# A minibinder against an ecotin family protein

The starting design is a 66-residue minibinder that lays one strand alongside a strand of its target, an ecotin family protein from an unclassified Chryseobacterium, and rests a helix on the adjoining surface.

Target: MKFVYTLFLVFLFNLCFSQENYYPGAKKGFKRVNIDLPKNANEKKYKVEFYLSLDKEMEDCHTAKMENRFQKKTYGSNSYYEASSDFQILTYSNEKCGGKKMYKKVYNEPVIENYQSKNSFVFYVPENMSVEYKLWKDESGFIKAK

Starting design: GLAELERERDELIARLAALGVRVYAEPIVSPDADQSPEGVRERRKRRARWAIREYRPLLARVEAQQ

In silico complex, binder last:
């Protein structure tokens, strides 16, 4: 009876530690985004580009970029990315607009990571923004220049 | 310095405008941003450098189309 109770308490204690977040709490106005990539037999052939994205109302002929570089940080033995709350949006157009507005996605300069499914990729971003990603595959391997 | 960076940015904006390309920046400042004179100066430098980095290749592409 005592040994079963002791083992149960040790088990419950480990569950509490396994549920502890090894990442910091999100600061005010930010949210944590976890991205878990699926297990893949050929993970070494892939790179992942992660983007911060914002839906923004703008003129349909405008193009915009977000100057909001992800900063890679560490917390214990884990890494995460953090966007800035202090940034700018650069907009340009090379033609006249009719003034019609629409919602468009504005992206930052991405960060590039090797594909891996073992751990989450963790991002802290403003609550009104999202994280999106692209996969890139090495189709050819090395090709000799000729 | 700051004055040179902002002058270079503004020159690029003017050259783009002469070619019919409109550019502008919308700053978003965090409520907890460093408001000291040094903090403001560094933020303005960073923003100017980033704008120059974006506007120079844009200007080159627009000029090549002439």
């Amino acid at each position: 009876m005592k040994f079963v109770y002791t083992l149960f308490l040790v088990f419950l204690f480990n569950l509490c530690f396994s549920q502890e977040n090894y990442y910091p709490g999100a600061k005010k106005g930010f949210k944590r985004v976890n991205i878990d990539l699926p297990k893949n037999a050929n993970e070494k052939k892939y790179k992942v580009e992660f983007y911060l994205s914002l839906d923004k109302e703008m003129e349909d002929c405008h193009t915009a970029k977000m100057e909001n570089r992800f900063q890679k940080k560490t917390y214990g033995s884990n890494s995460y990315y953090e966007a800035s709350s202090d940034f700018q949006i650069l907009t340009y157009s090379n033609e006249k607009c009719g003034g019609k507005k629409m919602y468009k996605k504005v992206y930052n300069e991405p960060v590039i990571e090797n594909y891996q499914s073992k751990n989450s990729f963790v991002f802290y971003v403003p609550e009104n923004m999202s994280v999106e990603y692209k996969l890139w595959k090495d189709e050819s391997g090395f090709i000799k220049a000729k | 310095g700051l004055a040179e960076l902002e002058r270079e940015r503004d020159e690029l904006i003017a050259r783009l405008a002469a070619l019919g390309v409109r550019v502008y920046a919308e700053p978003i400042v965090s409520p907890d941003a460093d408001q000291s004179p040094e903090g403001v100066r560094e933020r303005r430098k960073r923003r100017a450098r980033w704008a120059i980095r974006e506007y120079r290749p844009l200007l080159a592409r627009v000029e090549a189309q002439q």

Binder residues Arg22, Tyr24, Glu26 and Ile28 form backbone hydrogen bonds with target Ser93, Thr91, Ile89 and Phe87, respectively. On the binder's second helix, Arg43, Arg46 and Arg47 surround target Asp86, while Trp50 and Glu54 lie against target Leu90. All structures and effects described here are computed from models of the interface rather than measured.

## The paired strand and the arginine cluster

The first mutant combines A25L and R46H. Ala25 only grazes the target strand, while Arg46 forms salt bridges with target Glu67 and Asp86. With these changes, predicted binding goes down. Leu25 packs against target Gln88 and Leu90, and His46 hydrogen-bonds to Glu67, but all three salt bridges to Asp86 disappear. That loss probably outweighs the added packing, although neither change is isolated.

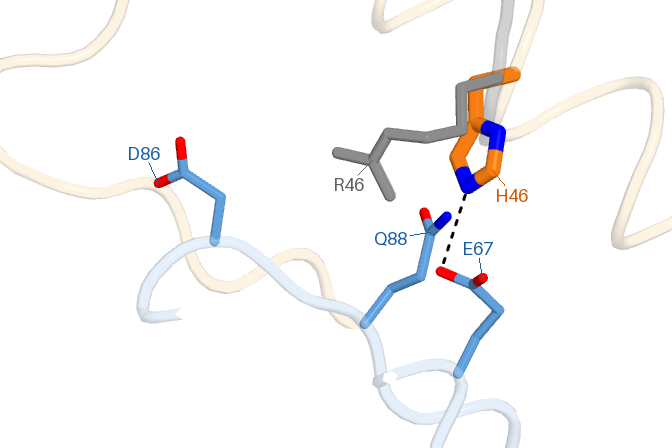
R46H, with the old side chain in gray, the new one in orange, and target Glu67, Asp86 and Gln88 in blue. Dashes in these pictures mark polar contacts in a single prediction; the text follows the consensus of the predictions, so the two can differ.

E26D shortens a side chain salt-bridged to target Lys56, and the accompanying D32N alters a loop residue without a persistent contact. Their predicted effect is unfavorable. Asn32 gains a hydrogen bond to the backbone of target Lys28, but Asp26 loses the salt bridge, perhaps because it cannot reach.

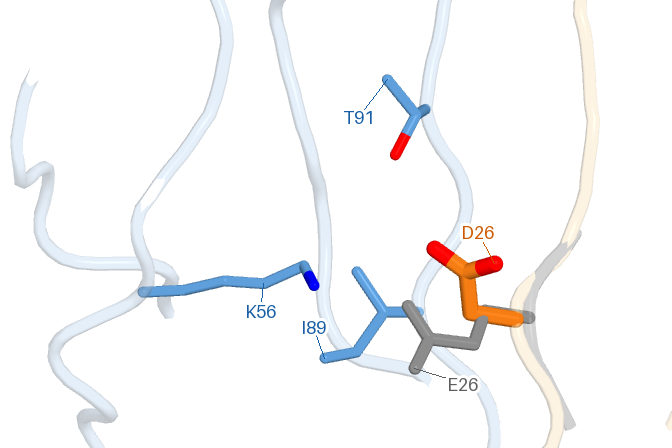
E26D beside target Lys56, Ile89 and Thr91.

Next comes R22N, where arginine pairs through its backbone with target Ser93. Modelled binding is essentially unaffected. Asparagine keeps that bond, which needs no particular side chain.

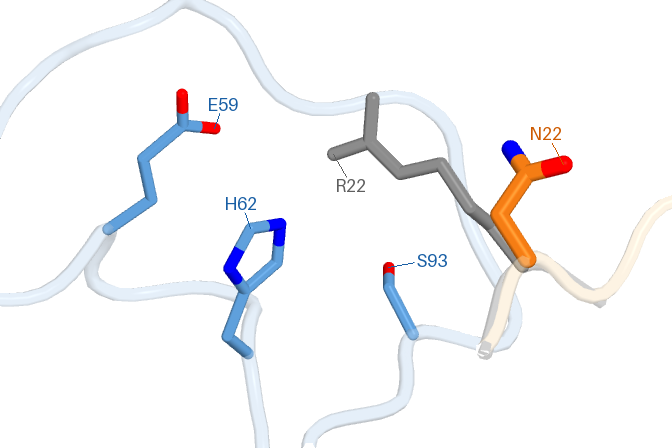
R22N beside target Glu59, His62 and Ser93.

V21I enlarges a valine that just brushes target Ser93. The change leaves predicted affinity about the same. Ile21 now rests against target Asn94, apparently to little benefit.

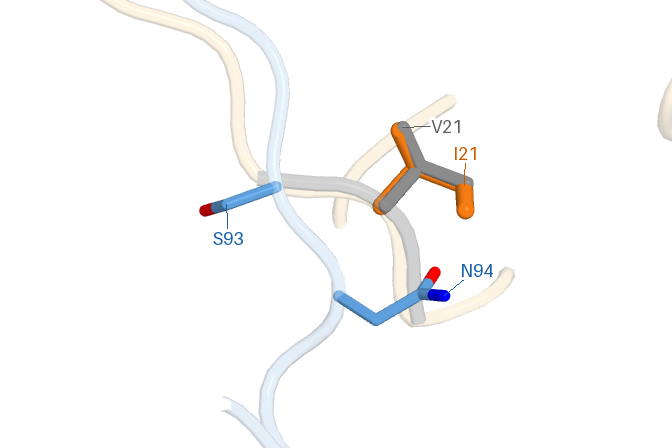
V21I beside target Ser93 and Asn94.

R43E reverses the charge of a residue that lies against target Asp86 and forms a salt bridge with it. Predicted binding goes down. Glu43 hardly contacts Asp86, and binder Arg46 also loses its bridge there, suggesting that an acid facing an acid unsettles the cluster.

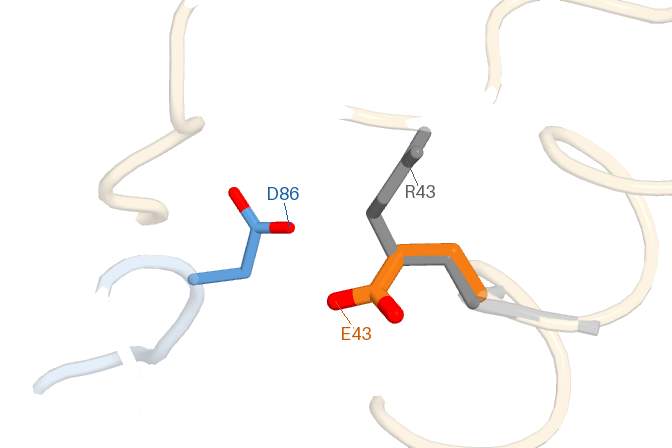
R43E beside target Asp86.

G20S adds a side chain to the loop before the binder strand, where glycine skims target Ser93 and Asn94. The computed effect is strongly unfavorable, and the mutant cannot be placed reliably on the target. Contacts offer no explanation, but the loop may need a backbone conformation that glycine adopts most easily.

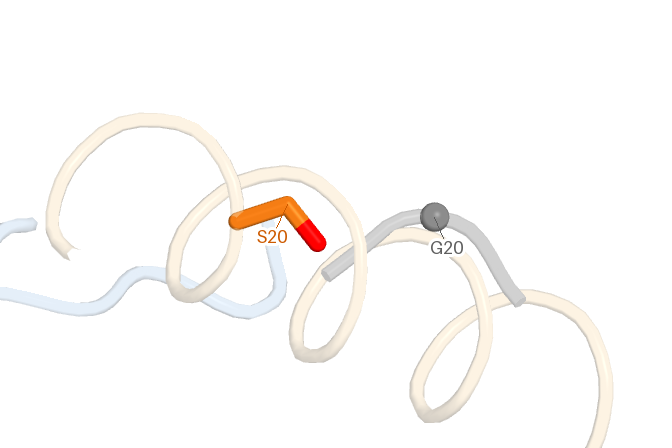
G20S superimposed on the earlier design's pose.

Y24H replaces a tyrosine that packs against target Thr91 and pairs with its backbone. Modelled binding is little affected. Histidine keeps only the backbone bond, so the packing seems dispensable. The starting design remains the best design so far.

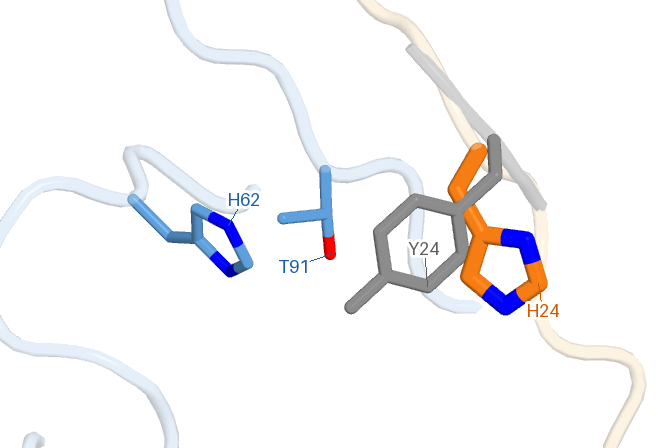
Y24H beside target His62 and Thr91.

## The helix face and the neighboring strand

E54V replaces a glutamate that lies against target Lys65 and Leu90 and forms a salt bridge with the lysine. The change boosts predicted affinity and is carried forward. Valine keeps both packing contacts, binder Tyr55 joins it on Leu90, and binder Trp50 trades target Arg69 for Gln88. A nonpolar side chain probably suits the leucine and the hydrocarbon stem of the lysine well enough to offset the lost bridge.

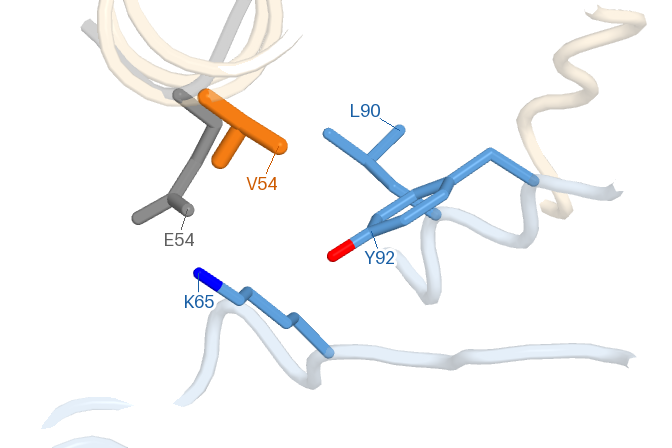
E54V beside target Lys65, Leu90 and Tyr92.

W50F shrinks an aromatic side chain that now covers target Lys65, Met66, Glu67, Gln88 and Leu90. Predicted binding goes up, making this mutant the best design so far. Phe50 exchanges the Gln88 contact for target Glu109, and binder Val54 reaches target Tyr92. The smaller ring may let the helix settle more snugly.

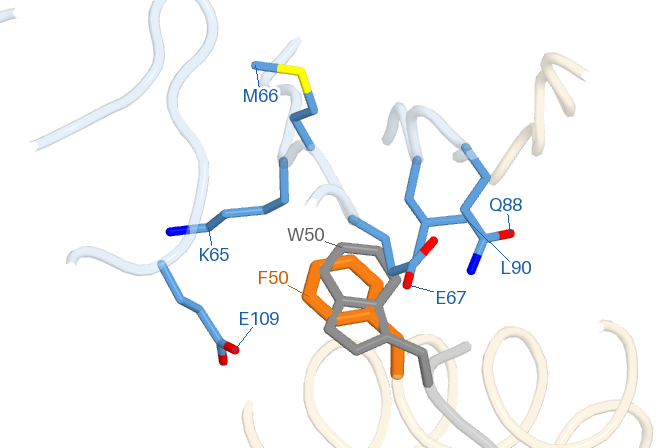
W50F among target Lys65, Met66, Glu67, Gln88, Leu90 and Glu109.

V21F introduces a ring where valine lightly touches target Tyr92, Ser93 and Asn94. The predicted effect is strongly unfavorable, with no dependable bound arrangement. Since isoleucine is tolerated here, phenylalanine may exceed the available space.

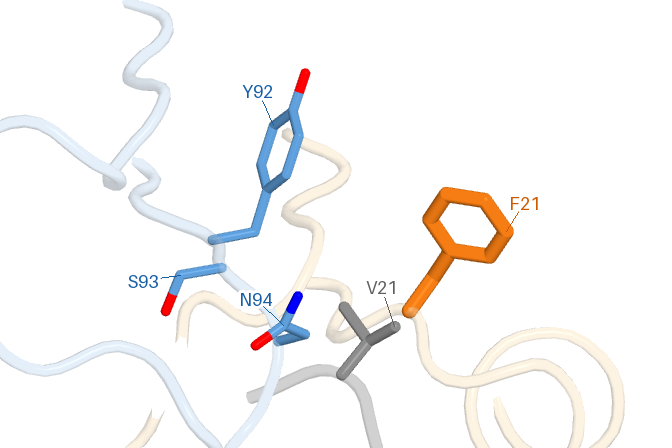
V21F superimposed on the earlier design's pose, beside target Tyr92, Ser93 and Asn94.

R47H alters an arginine that forms a salt bridge with target Asp86, hydrogen-bonds to the Phe87 backbone and contacts Gln88. Modelled binding is diminished. Histidine retains only the Gln88 contacts. A short, mostly neutral side chain is plausibly a poorer match for this acidic region than a long, positive one.

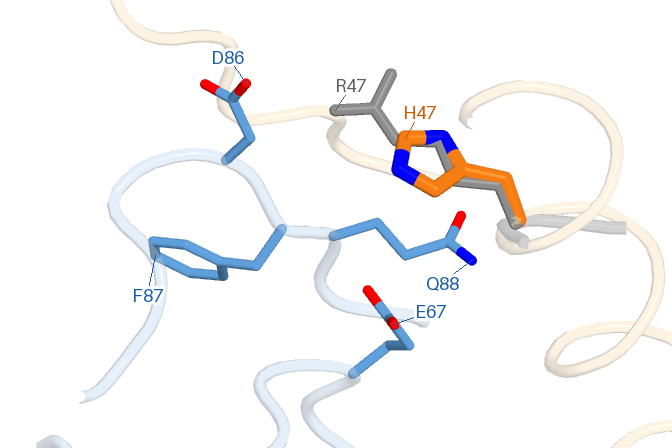
R47H beside target Glu67, Asp86, Phe87 and Gln88.

Y24K and S30P are made together. Tyr24 pairs with the backbone of target Thr91, while Ser30, in the loop after the strand, touches and hydrogen-bonds to target Ser85. The pair raises predicted affinity, and both changes are kept. Lys24 preserves the backbone bond, and Pro30 packs against target Ser85 and Asp86. Proline may also stiffen the loop, but the gain cannot be assigned to either change alone.

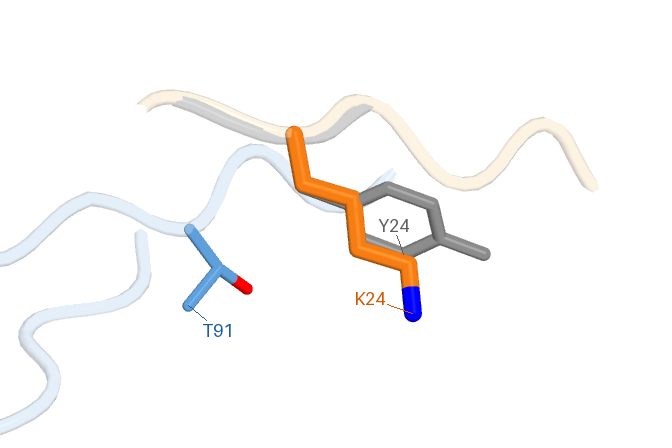
Y24K beside target Thr91.

## Side chains around target Glu67, Gln88 and Leu90

F50L removes the ring spanning target Lys65, Met66, Glu67, Leu90 and Glu109. Predicted binding falls sharply. Leucine packs only against Glu67, and the salt bridges from binder Arg46 to target Glu67 and from binder Arg53 to target Glu109 vanish. A broad aromatic face seems necessary to cover this patch and support the nearby charge pairs.

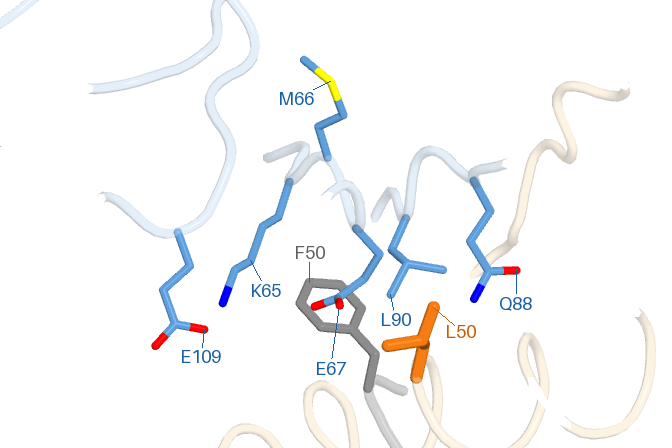
F50L among target Lys65, Met66, Glu67, Gln88, Leu90 and Glu109.

Another mutant combines R47K and R53Q. Arg47 engages target Asp86, Phe87 and Gln88, while Arg53 bridges to target Glu109 but sits near the like-charged target Arg69. The computed effect is roughly neutral, and neither change is kept. Lys47 retains only the Gln88 contacts, as histidine does, and Gln53 hydrogen-bonds to Glu109. Lysine's charge may suffice, or reduced repulsion from Arg69 may offset a loss.

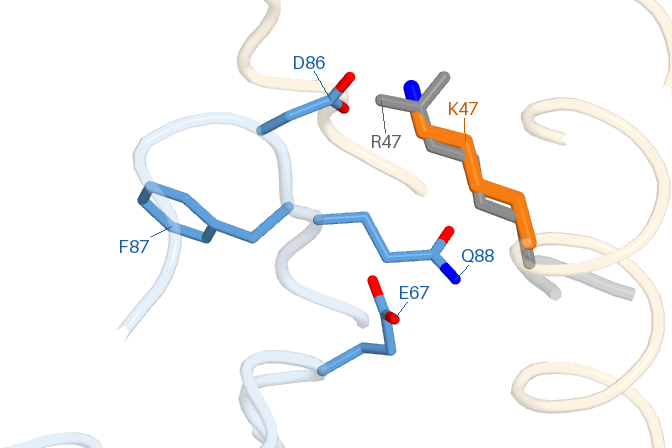
R47K beside target Glu67, Asp86, Phe87 and Gln88.

A25E lengthens a strand residue in marginal contact with target Gln88, Ile89 and Leu90. Modelled binding is about the same, and alanine stays. Glu25 packs against Leu90 while binder Val23 loses its contact with target Tyr92, possibly an even trade.

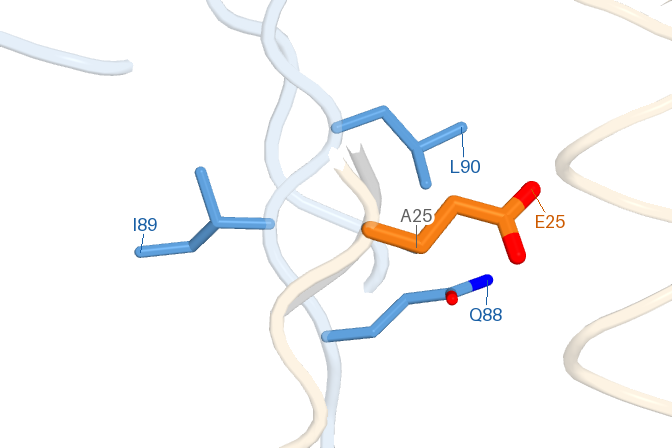
A25E beside target Gln88, Ile89 and Leu90.

V54A trims the valine resting on target Lys65, Leu90 and Tyr92. The change compromises predicted affinity. Alanine scarcely reaches Lys65 and Leu90, suggesting that this position needs nonpolar bulk and that merely lacking a charge is not enough.

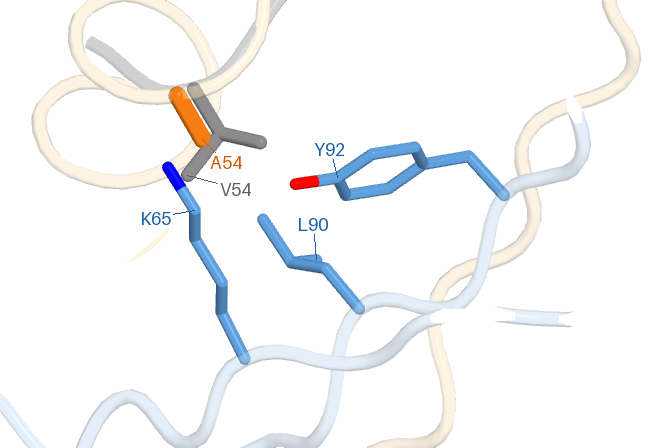
V54A beside target Lys65, Leu90 and Tyr92.

## The whole interface

The best design overall carries Y24K, S30P, W50F and E54V. Its predicted binding is far better than that of the starting design, and its interface is modelled with confidence.

Final design: GLAELERERDELIARLAALGVRVKAEPIVPPDADQSPEGVRERRKRRARFAIRVYRPLLARVEAQQ

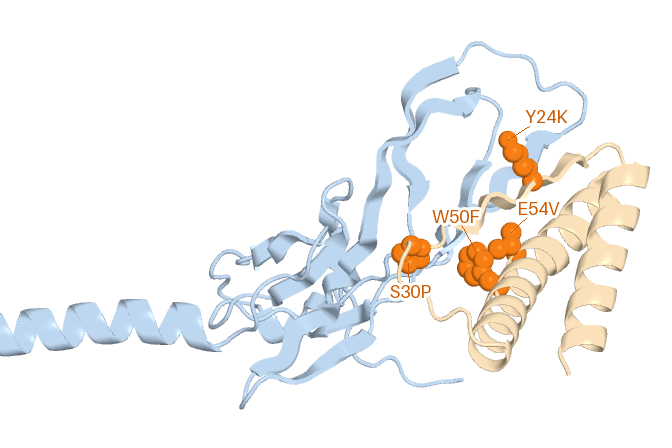
The final complex, with the target in pale blue, the binder in pale orange and the side chains that differ from the start as orange spheres.

The predictions favor a binder strand paired with the target through the backbone at positions 22, 24, 26 and 28. Positions 22 and 24 tolerate other polar side chains, while Glu26 supplies the reach to target Lys56. Lys24 and Pro30 are favored as a pair.

On the helix, the predictions favor long, positive side chains at 43, 46 and 47 around target Asp86 and Glu67. They also favor an aromatic ring at 50, with phenylalanine ahead of tryptophan, and a compact nonpolar residue such as valine at 54 against target Leu90 and Tyr92. The changes to avoid are an acid at 43, histidine at 47, alanine at 54 and, above all, serine in place of Gly20, a bulky ring at 21 or loss of the ring at 50.